# Fitting a nanobody to a deaminase domain

The starting design is a nanobody that sits against a helix and a strand of its target, a CMP/dCMP-type deaminase domain-containing protein. None of these binders has been made or assayed; all structures and outcomes are computed predictions.

Target sequence: MTMNQRPSRPLTLMEVAELYAKRSTCSRAHVGVVIAHEGRILSTGYNGSPAGMPHCNHSDDPPDYPGCRTAVHAEANAIAFAAKHGIRLSDAELYTTFSPCLPCAQLIINAGICTVYIRNEYRTRDGEDLLEAASIDIIRV

Starting nanobody: QVQLVESGGGLVQAGGSLRLSCAASGSISEISLIGWYRQAPGKQRELVAAIVRGEGPLYADSVKGRFTLSRDNAKNTVYLQMNSLKPEDTAVYYCNVIGGGEYWGQGTQVTVSS

Computed backbone of the complex, before any changes:
Amino acid sequence: MTMNQRPSRPLTLMEVAELYAKRSTCSRAHVGVVIAHEGRILSTGYNGSPAGMPHCNHSDDPPDYPGCRTAVHAEANAIAFAAKHGIRLSDAELYTTFSPCLPCAQLIINAGICTVYIRNEYRTRDGEDLLEAASIDIIRV
Amino acid sequence: QVQLVESGGGLVQAGGSLRLSCAASGSISEISLIGWYRQAPGKQRELVAAIVRGEGPLYADSVKGRFTLSRDNAKNTVYLQMNSLKPEDTAVYYCNVIGGGEYWGQGTQVTVSS
């Protein structure tokens, strides 16, 4: 009998992604991403304005305004970080606090990521449907 | 085979301070995560502080502003400075390192009396 319960590795990494989500400055959404392979964290990201640009502001948006258009999505930021620093992502696992939108799913596929762990569902399923069509494993955490 | 050893736990009154240490017995290659977790009786373990790929520290909302995670690379040791302790901080605290493998310490008890 164990004296304590260790979190599983997917849960451990998802909790890191949730801490990254809290760094987001977007007033409508806080999304965090961790990319890992063979147990090691390769890249991280959260949704935010491109480097050097002003933070987004949604205080005047109507209630039905569709999403933030100025912030880069967490998945895209994590993949771009890897590209900037020469970090290979082929065969990696991506942990995201929300399911990817369609454009992020396209990037995930072309980065060579083979497994996606998701905590919360996105408003639409088109991103997840594309990942499934590309035979990428989707695991709920 | 690398081991992590936590120390610095104990009993403290609310409002007090403790500093936890986590020492590695050997080198851990290419560290990608250094984290402190805690587990209170009857509750699931929660991540309270982390350094990820050398960036951070990041903190859970429940401890932000009160806890500080730091490293002393010369001593191969990580610290968690805990200030303004509350009874709800009572838990066993574990350090966790991910690098060439995944390593967990045995835990150190922190008890905060009201």

Numbering runs sequentially along each chain, without an antibody scheme. The binder's Leu33, Leu47, Val52 and Leu58 cover the target's helix from Glu15 to Arg23, while its Ser32 and Arg53 hydrogen-bond to the strand's backbone. Binder residues Glu30, Asp61 and Glu102 form salt bridges with the target's Arg40, Lys22 and Arg9, respectively.

Every replacement is made in the binder, and each variant is compared with the parent sequence, the best design so far.

## 1. Positions 32, 33 and 58

Ser32 lies against the target's Arg40 and Ile41, Leu33 against Val16, and Leu58 against Leu19, Tyr20 and Arg23. What follows from changing serine 32 to lysine, leucine 33 to methionine and leucine 58 to phenylalanine?

The variant ranks far worse and has no reliable binding pose. Lysine beside Arg40 may be repelled, but no single replacement can be blamed.

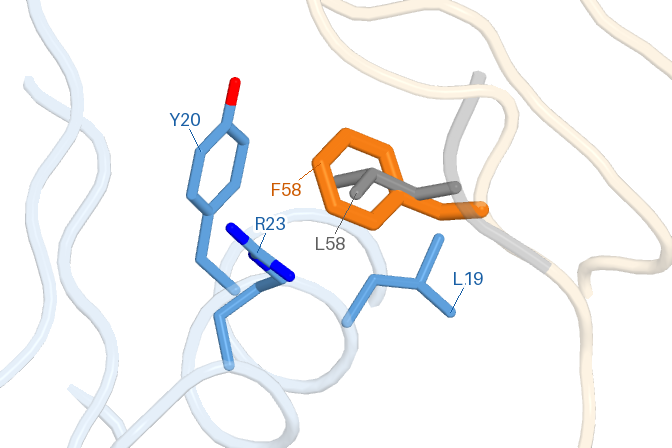
Leucine 58 to phenylalanine near target Leu19, Tyr20 and Arg23, with the old side chain gray, the new orange and the target blue. Only one of the repeated predictions is pictured each time, with dashes for its possible hydrogen bonds; some don't hold up in repeat predictions, and the text doesn't count them.

## 2. Position 53

Arg53, in CDR2, rests on the target's Ile41 and Leu42 and hydrogen-bonds to their backbone. How does arginine 53 to serine fare?

It is inferior by the score, and its placement becomes uncertain. Serine is probably too short to supply either the packing or the hydrogen bonds.

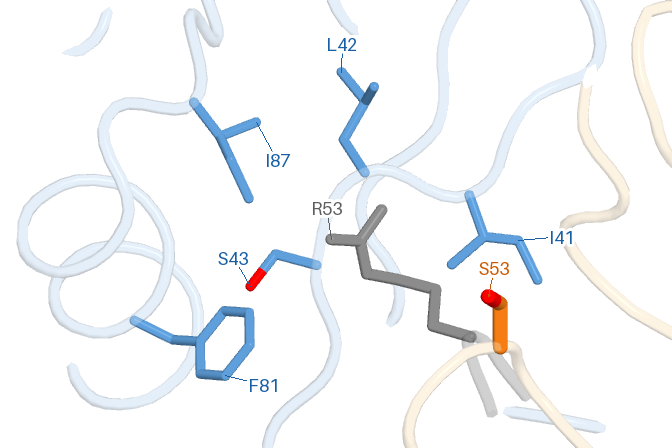
Arginine 53 to serine near target Ile41, Leu42 and Ser43.

## 3. Position 32

In CDR1, Ser32 hydrogen-bonds to the backbone of the target's Ile41. What does serine 32 to proline do?

The result ranks far worse, with no dependable pose. Proline cannot donate a hydrogen bond and may also distort the loop.

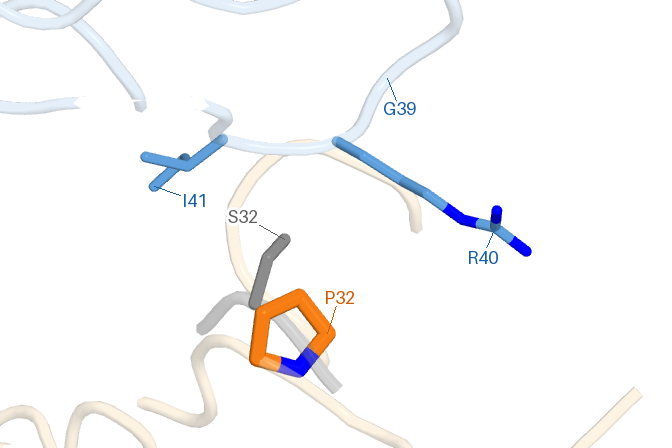
Serine 32 to proline, overlaid on the parent's pose near target Gly39, Arg40 and Ile41.

## 4. Position 30

Glu30 pairs with the target's Arg40. What happens on changing glutamate 30 to glycine?

This variant ranks worse. Gly30 hardly reaches Arg40, Ser32 loses its packing there, and Arg53 loses its bond to Ile41, although Leu33 gains contact with Ile41. Leaving Arg40 without an acidic partner may loosen this edge.

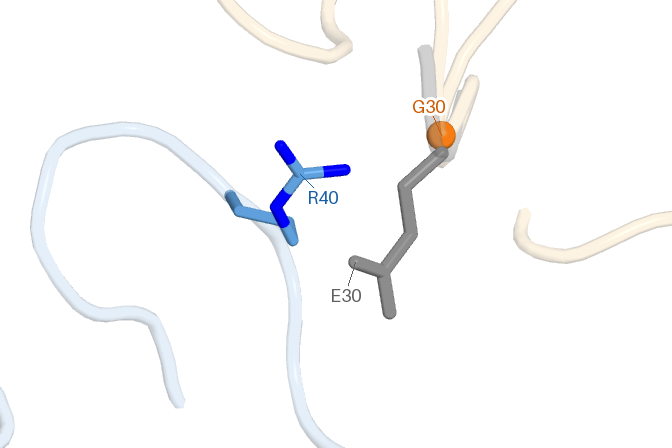
Glutamate 30 to glycine beside target Arg40.

## 5. Position 55

Glu55, in CDR2, only grazes the target's Tyr20. How does glutamate 55 to aspartate compare?

It ranks better and becomes the parent sequence. Asp55 packs against Tyr20, hydrogen-bonds to it and forms a salt bridge with Arg23. The shorter side chain seems to hold the same charge in a more useful place.

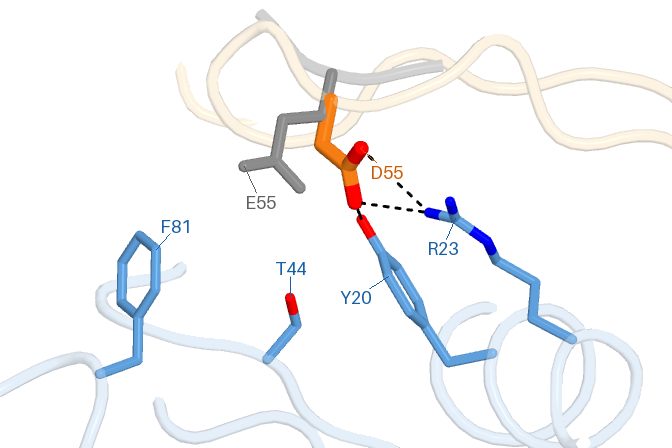
Glutamate 55 to aspartate near target Tyr20 and Arg23.

## 6. Positions 33, 53 and 55

Leu33 touches the target's Val16, Arg53 its strand, and Asp55 its Tyr20 and Arg23. What comes of leucine 33 to arginine, arginine 53 to lysine and aspartate 55 to glutamate?

The combination is far inferior by the score and finds no trustworthy pose. It undoes the previous gain, puts a charge by nonpolar Val16 and reduces hydrogen-bonding options at 53; any of these could contribute.

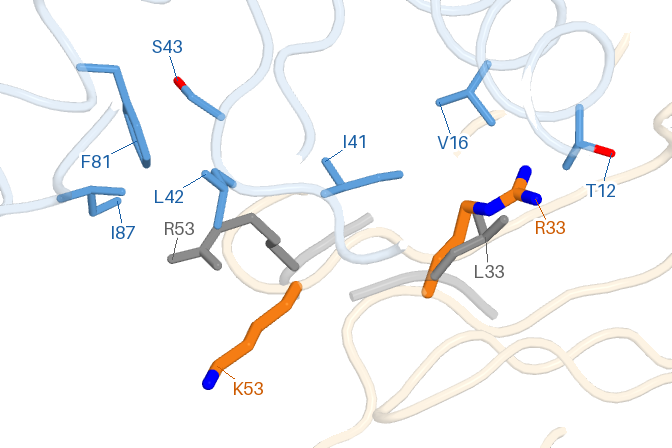
Leucine 33 to arginine and arginine 53 to lysine, overlaid on the parent's pose near target Val16, Ile41 and Leu42.

## 7. Position 56

Gly56 makes no lasting contact with the target. Does glycine 56 to proline matter?

The rank is about the same, so the parent sequence stays. Pro56 also remains clear of the target. Asp55 loses its salt bridge to Arg23, suggesting that this bridge is not the whole of aspartate's advantage.

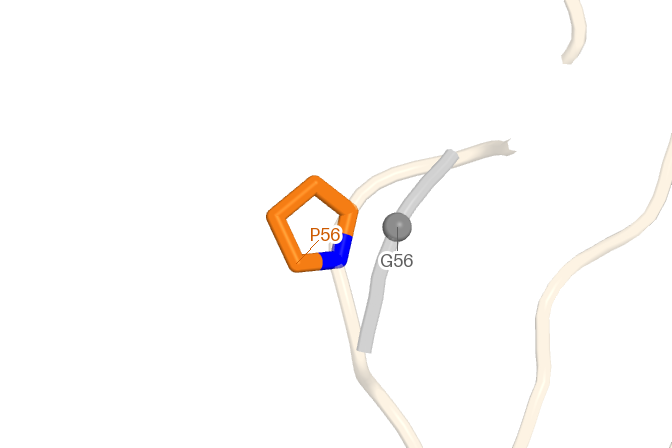
Glycine 56 to proline, with no target residue close enough to draw.

## 8. Positions 33, 98 and 100

Leu33 meets the target's Val16. In CDR3, Ile98 brushes Arg9, Leu13, Gly39 and Arg40, and Gly100 brushes Arg40. What about leucine 33 to threonine, isoleucine 98 to serine and glycine 100 to tyrosine?

Together they rank far worse, and the pose is unresolved. Lost nonpolar surface or added bulk could be responsible.

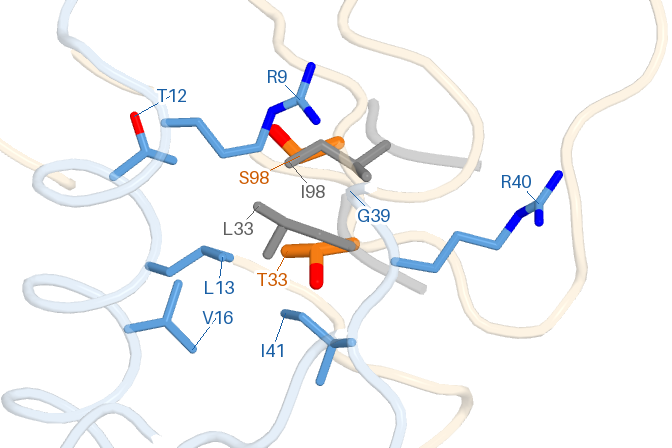
Isoleucine 98 to serine and leucine 33 to threonine, overlaid on the parent's pose near target Leu13, Val16 and Ile41.

## 9. Position 58

Leu58 lies across the target's Leu19, Tyr20 and Arg23. What is the effect of leucine 58 to histidine?

The variant is inferior by the score. Yet His58 keeps those neighbors and adds a hydrogen bond to Tyr20, and further contacts appear elsewhere. The contacts do not explain the decline; perhaps a polar ring suits this largely nonpolar patch less well.

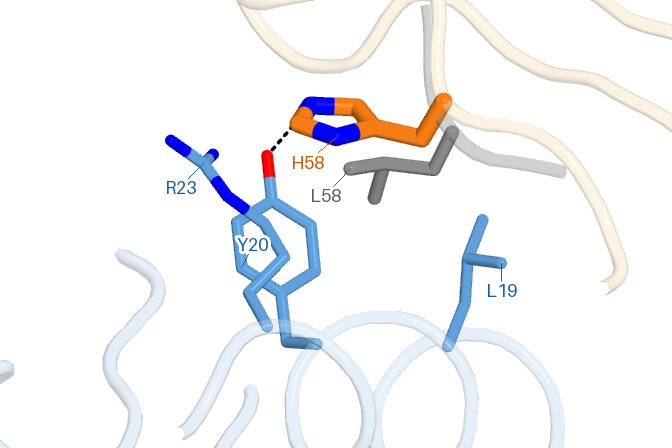
Leucine 58 to histidine against target Leu19, Tyr20 and Arg23.

## 10. Position 58

On the same patch, how does leucine 58 to isoleucine perform?

It ranks worse, though Ile58 touches the same target residues. Since isoleucine is also nonpolar, this and the histidine result suggest that leucine's particular shape matters.

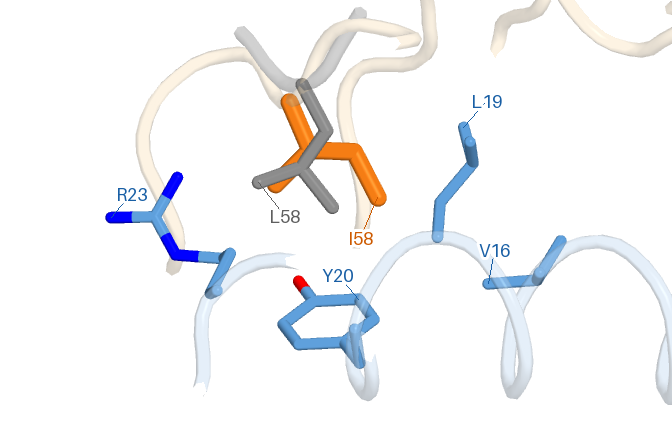
Leucine 58 to isoleucine near target Val16, Leu19, Tyr20 and Arg23.

## 11. Position 98

Ile98 sits loosely by the target's Arg9, Leu13, Gly39 and Arg40. Where does isoleucine 98 to leucine land?

Superior by the score, it becomes the parent sequence. Leu98 only skims Leu13 and Gly39, but the binder's Tyr37 now packs against the target's Thr12 and bonds to its backbone, while Glu102 loses packing with Arg9. The benefit may come indirectly, from a slight reseating.

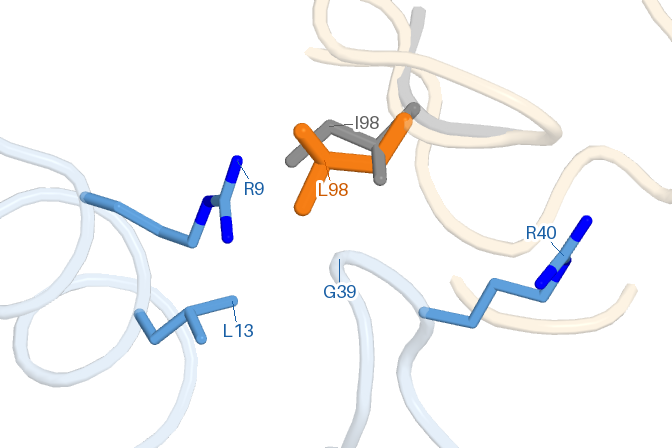
Isoleucine 98 to leucine near target Arg9, Leu13, Gly39 and Arg40.

## 12. Positions 50, 58 and 98

Ala50 just reaches the target's Leu19, Leu58 rests on the helix, and Leu98 skims Leu13 and Gly39. How do alanine 50 to leucine, leucine 58 to isoleucine and leucine 98 to threonine fare?

They rank far worse, leaving no credible pose. Ile58 is unfavorable alone; crowding at 50 or a smaller, more polar residue at 98 may add to the cost.

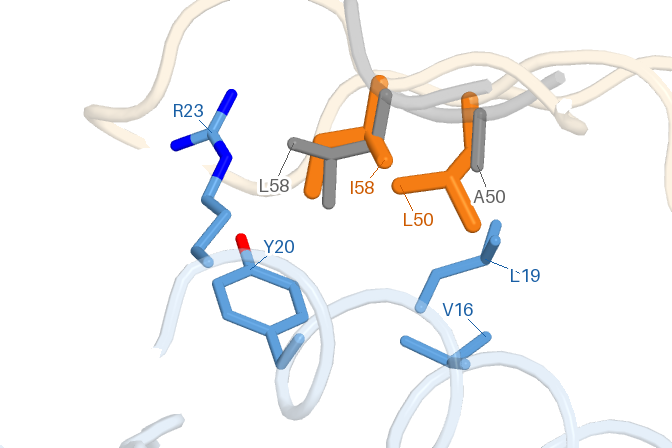
Leucine 58 to isoleucine and alanine 50 to leucine near target Val16, Leu19, Tyr20 and Arg23.

## 13. Position 99

The backbone of Gly99 hydrogen-bonds to the target's Arg40. What does glycine 99 to aspartate bring?

The score is essentially unchanged, and the replacement is not kept. Asp99 forms a salt bridge with Arg40. The binder's Tyr37 trades Thr12 for Glu15, Arg45 and Leu98 gain packing, and Asp61 loses packing with Lys22. Gains and losses may cancel.

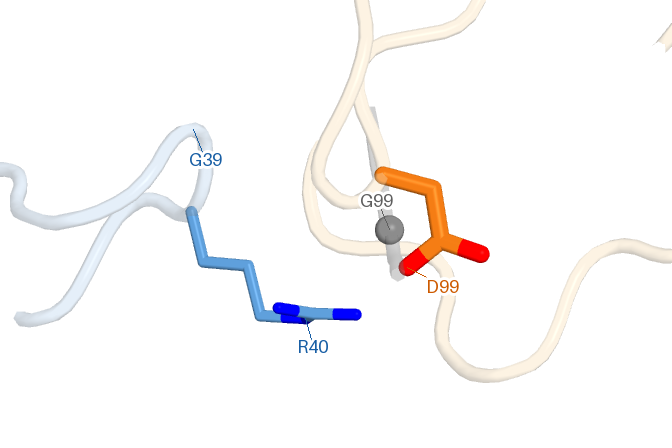
Glycine 99 to aspartate beside target Gly39 and Arg40.

## 14. Positions 30, 31 and 99

Glu30 and Gly99 both engage the target's Arg40, while Ile31 has no stable contact. What happens with glutamate 30 to serine, isoleucine 31 to methionine and glycine 99 to aspartate?

This variant ranks better, and all three replacements enter the parent sequence. Asp99 takes over the salt bridge, Ser30 scarcely touches Arg40, and Met31 stays off the target. The binder's Tyr37 again switches to Glu15, and Arg45 gains Met3 and Leu11.

Asp99 alone is neutral, so the CDR1 replacements appear to contribute. Arg40 may be best served by a single acidic partner, though an effect of Met31 cannot be excluded.

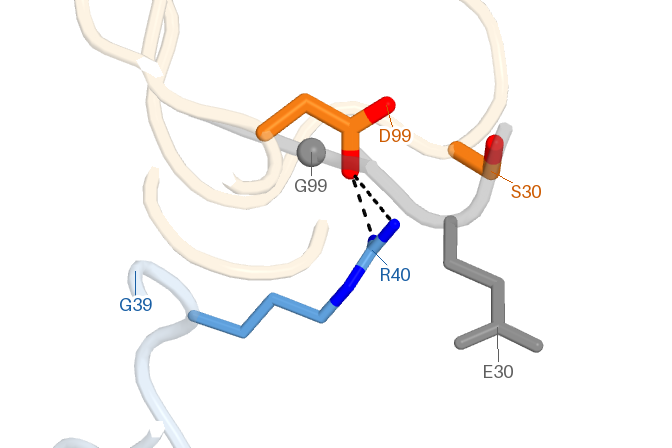
Glycine 99 to aspartate and glutamate 30 to serine near target Gly39 and Arg40.

## 15. Position 100

Gly100 now hydrogen-bonds through its backbone to the target's Arg9 and Gly39. How does glycine 100 to tyrosine compare?

It is inferior by the score. Tyr100 leans on Arg40, but those bonds disappear, as do the binder's contacts from Tyr37 to Glu15 and from Arg45 to Met3. Glycine probably lets the backbone approach more closely.

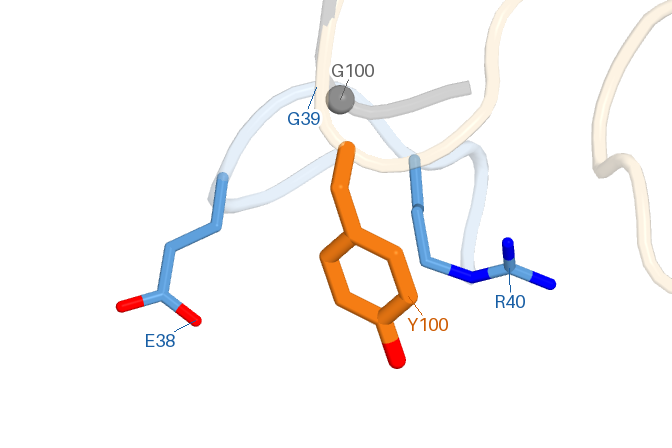
Glycine 100 to tyrosine near target Glu38, Gly39 and Arg40.

## 16. Positions 58, 98 and 102

Leu58 covers the target's helix, Leu98 now packs against Arg9, Leu13, Gly39 and Ile41, and Glu102 hydrogen-bonds to Thr12. What results from leucine 58 to isoleucine, leucine 98 to tyrosine and glutamate 102 to phenylalanine?

The variant ranks far worse. Ile58 keeps its neighbors, Tyr98 adds Arg40, and Phe102 touches Arg9, Thr12 and Leu13. However, hydrogen bonds to Thr12 from both position 102 and the binder's Arg45 are lost. Broader packing apparently fails to offset this and the unfavorable Ile58.

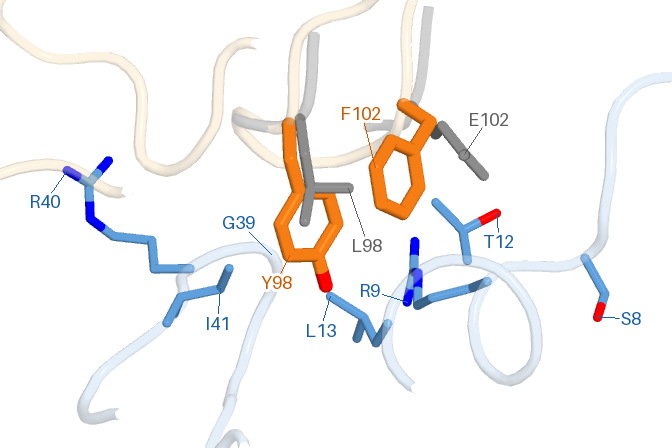
Leucine 98 to tyrosine and glutamate 102 to phenylalanine near target Arg9, Thr12, Leu13 and Arg40.

## 17. Positions 58, 98 and 100

Leu58 and Leu98 pack against the target, and Gly100 bonds to its Arg9 and Gly39. What of leucine 58 to tyrosine, leucine 98 to glutamine and glycine 100 to leucine?

By the score this set is far inferior, with no convincing pose. Bulk at 58 or 100 and polarity at 98 are plausible but inseparable causes.

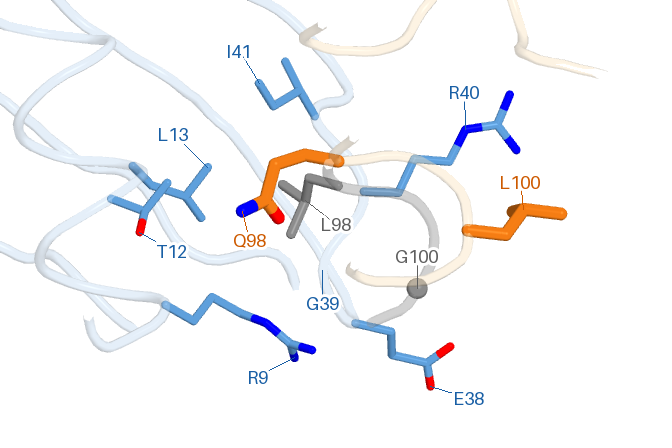
Leucine 98 to glutamine and glycine 100 to leucine near target Arg9, Leu13 and Gly39.

## 18. Position 56

Gly56 still has no persistent target contact. How does glycine 56 to proline fare in the current parent sequence?

It ranks about level and is not adopted. Pro56 stays off the target, while the binder's Trp104 gains Arg6 and Arg45 loses Met3. The loop seems to tolerate proline without benefiting.

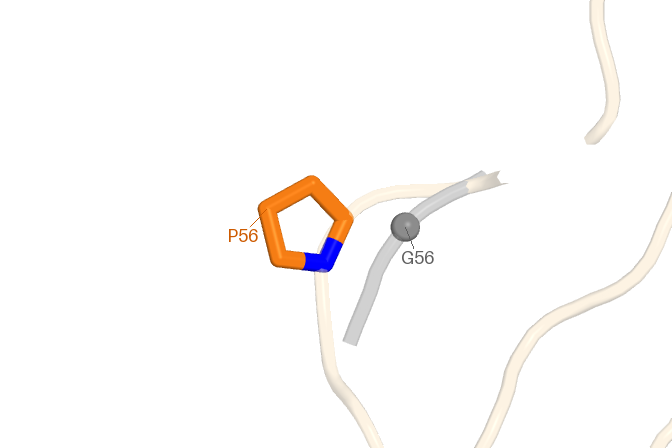
Glycine 56 to proline, with no target residue within drawing range.

## What this target wants

The best design is variant 14, which carries Ser30, Met31, Asp55, Leu98 and Asp99. It ranks far better than the start, with a confidently predicted interface.

Final sequence: QVQLVESGGGLVQAGGSLRLSCAASGSISSMSLIGWYRQAPGKQRELVAAIVRGDGPLYADSVKGRFTLSRDNAKNTVYLQMNSLKPEDTAVYYCNVLDGGEYWGQGTQVTVSS

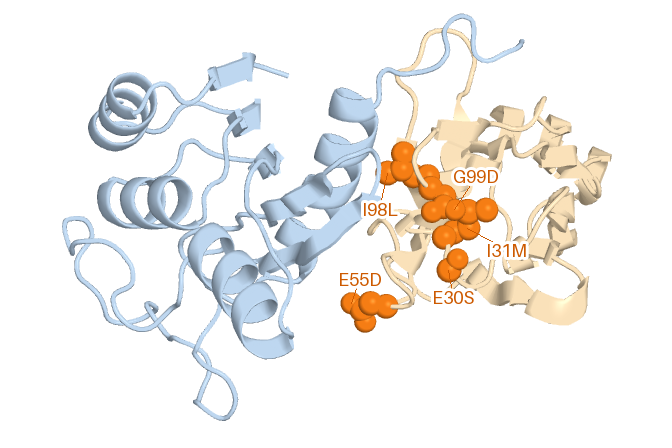
The final complex, with the target pale blue, the binder pale orange and side chains that differ from the start as orange spheres.

The predictions favor nonpolar cover for the target's helix from binder Leu33, Leu47, Val52 and especially Leu58. Along the target's strand they favor hydrogen bonds from Ser32 and Arg53, and an acidic partner for Arg40, with Asp99 alongside Ser30 and Met31 doing best. Aspartate is preferred to glutamate at 55, although its contacts are not prominent in the final model.

In CDR3, the modelled interface uses leucine at 98 for packing, glycine at 100 for backbone bonds and glutamate at 102 for the target's Thr12. Framework residues Tyr37, Arg45, Tyr94 and Trp104 engage the target's Glu15 and N-terminal stretch, though none is varied here.

The predictions argue against proline at 32, serine at 53, histidine or isoleucine at 58, tyrosine at 100, and leaving Arg40 without an acidic partner. Extra contacts alone do not ensure stronger predicted binding.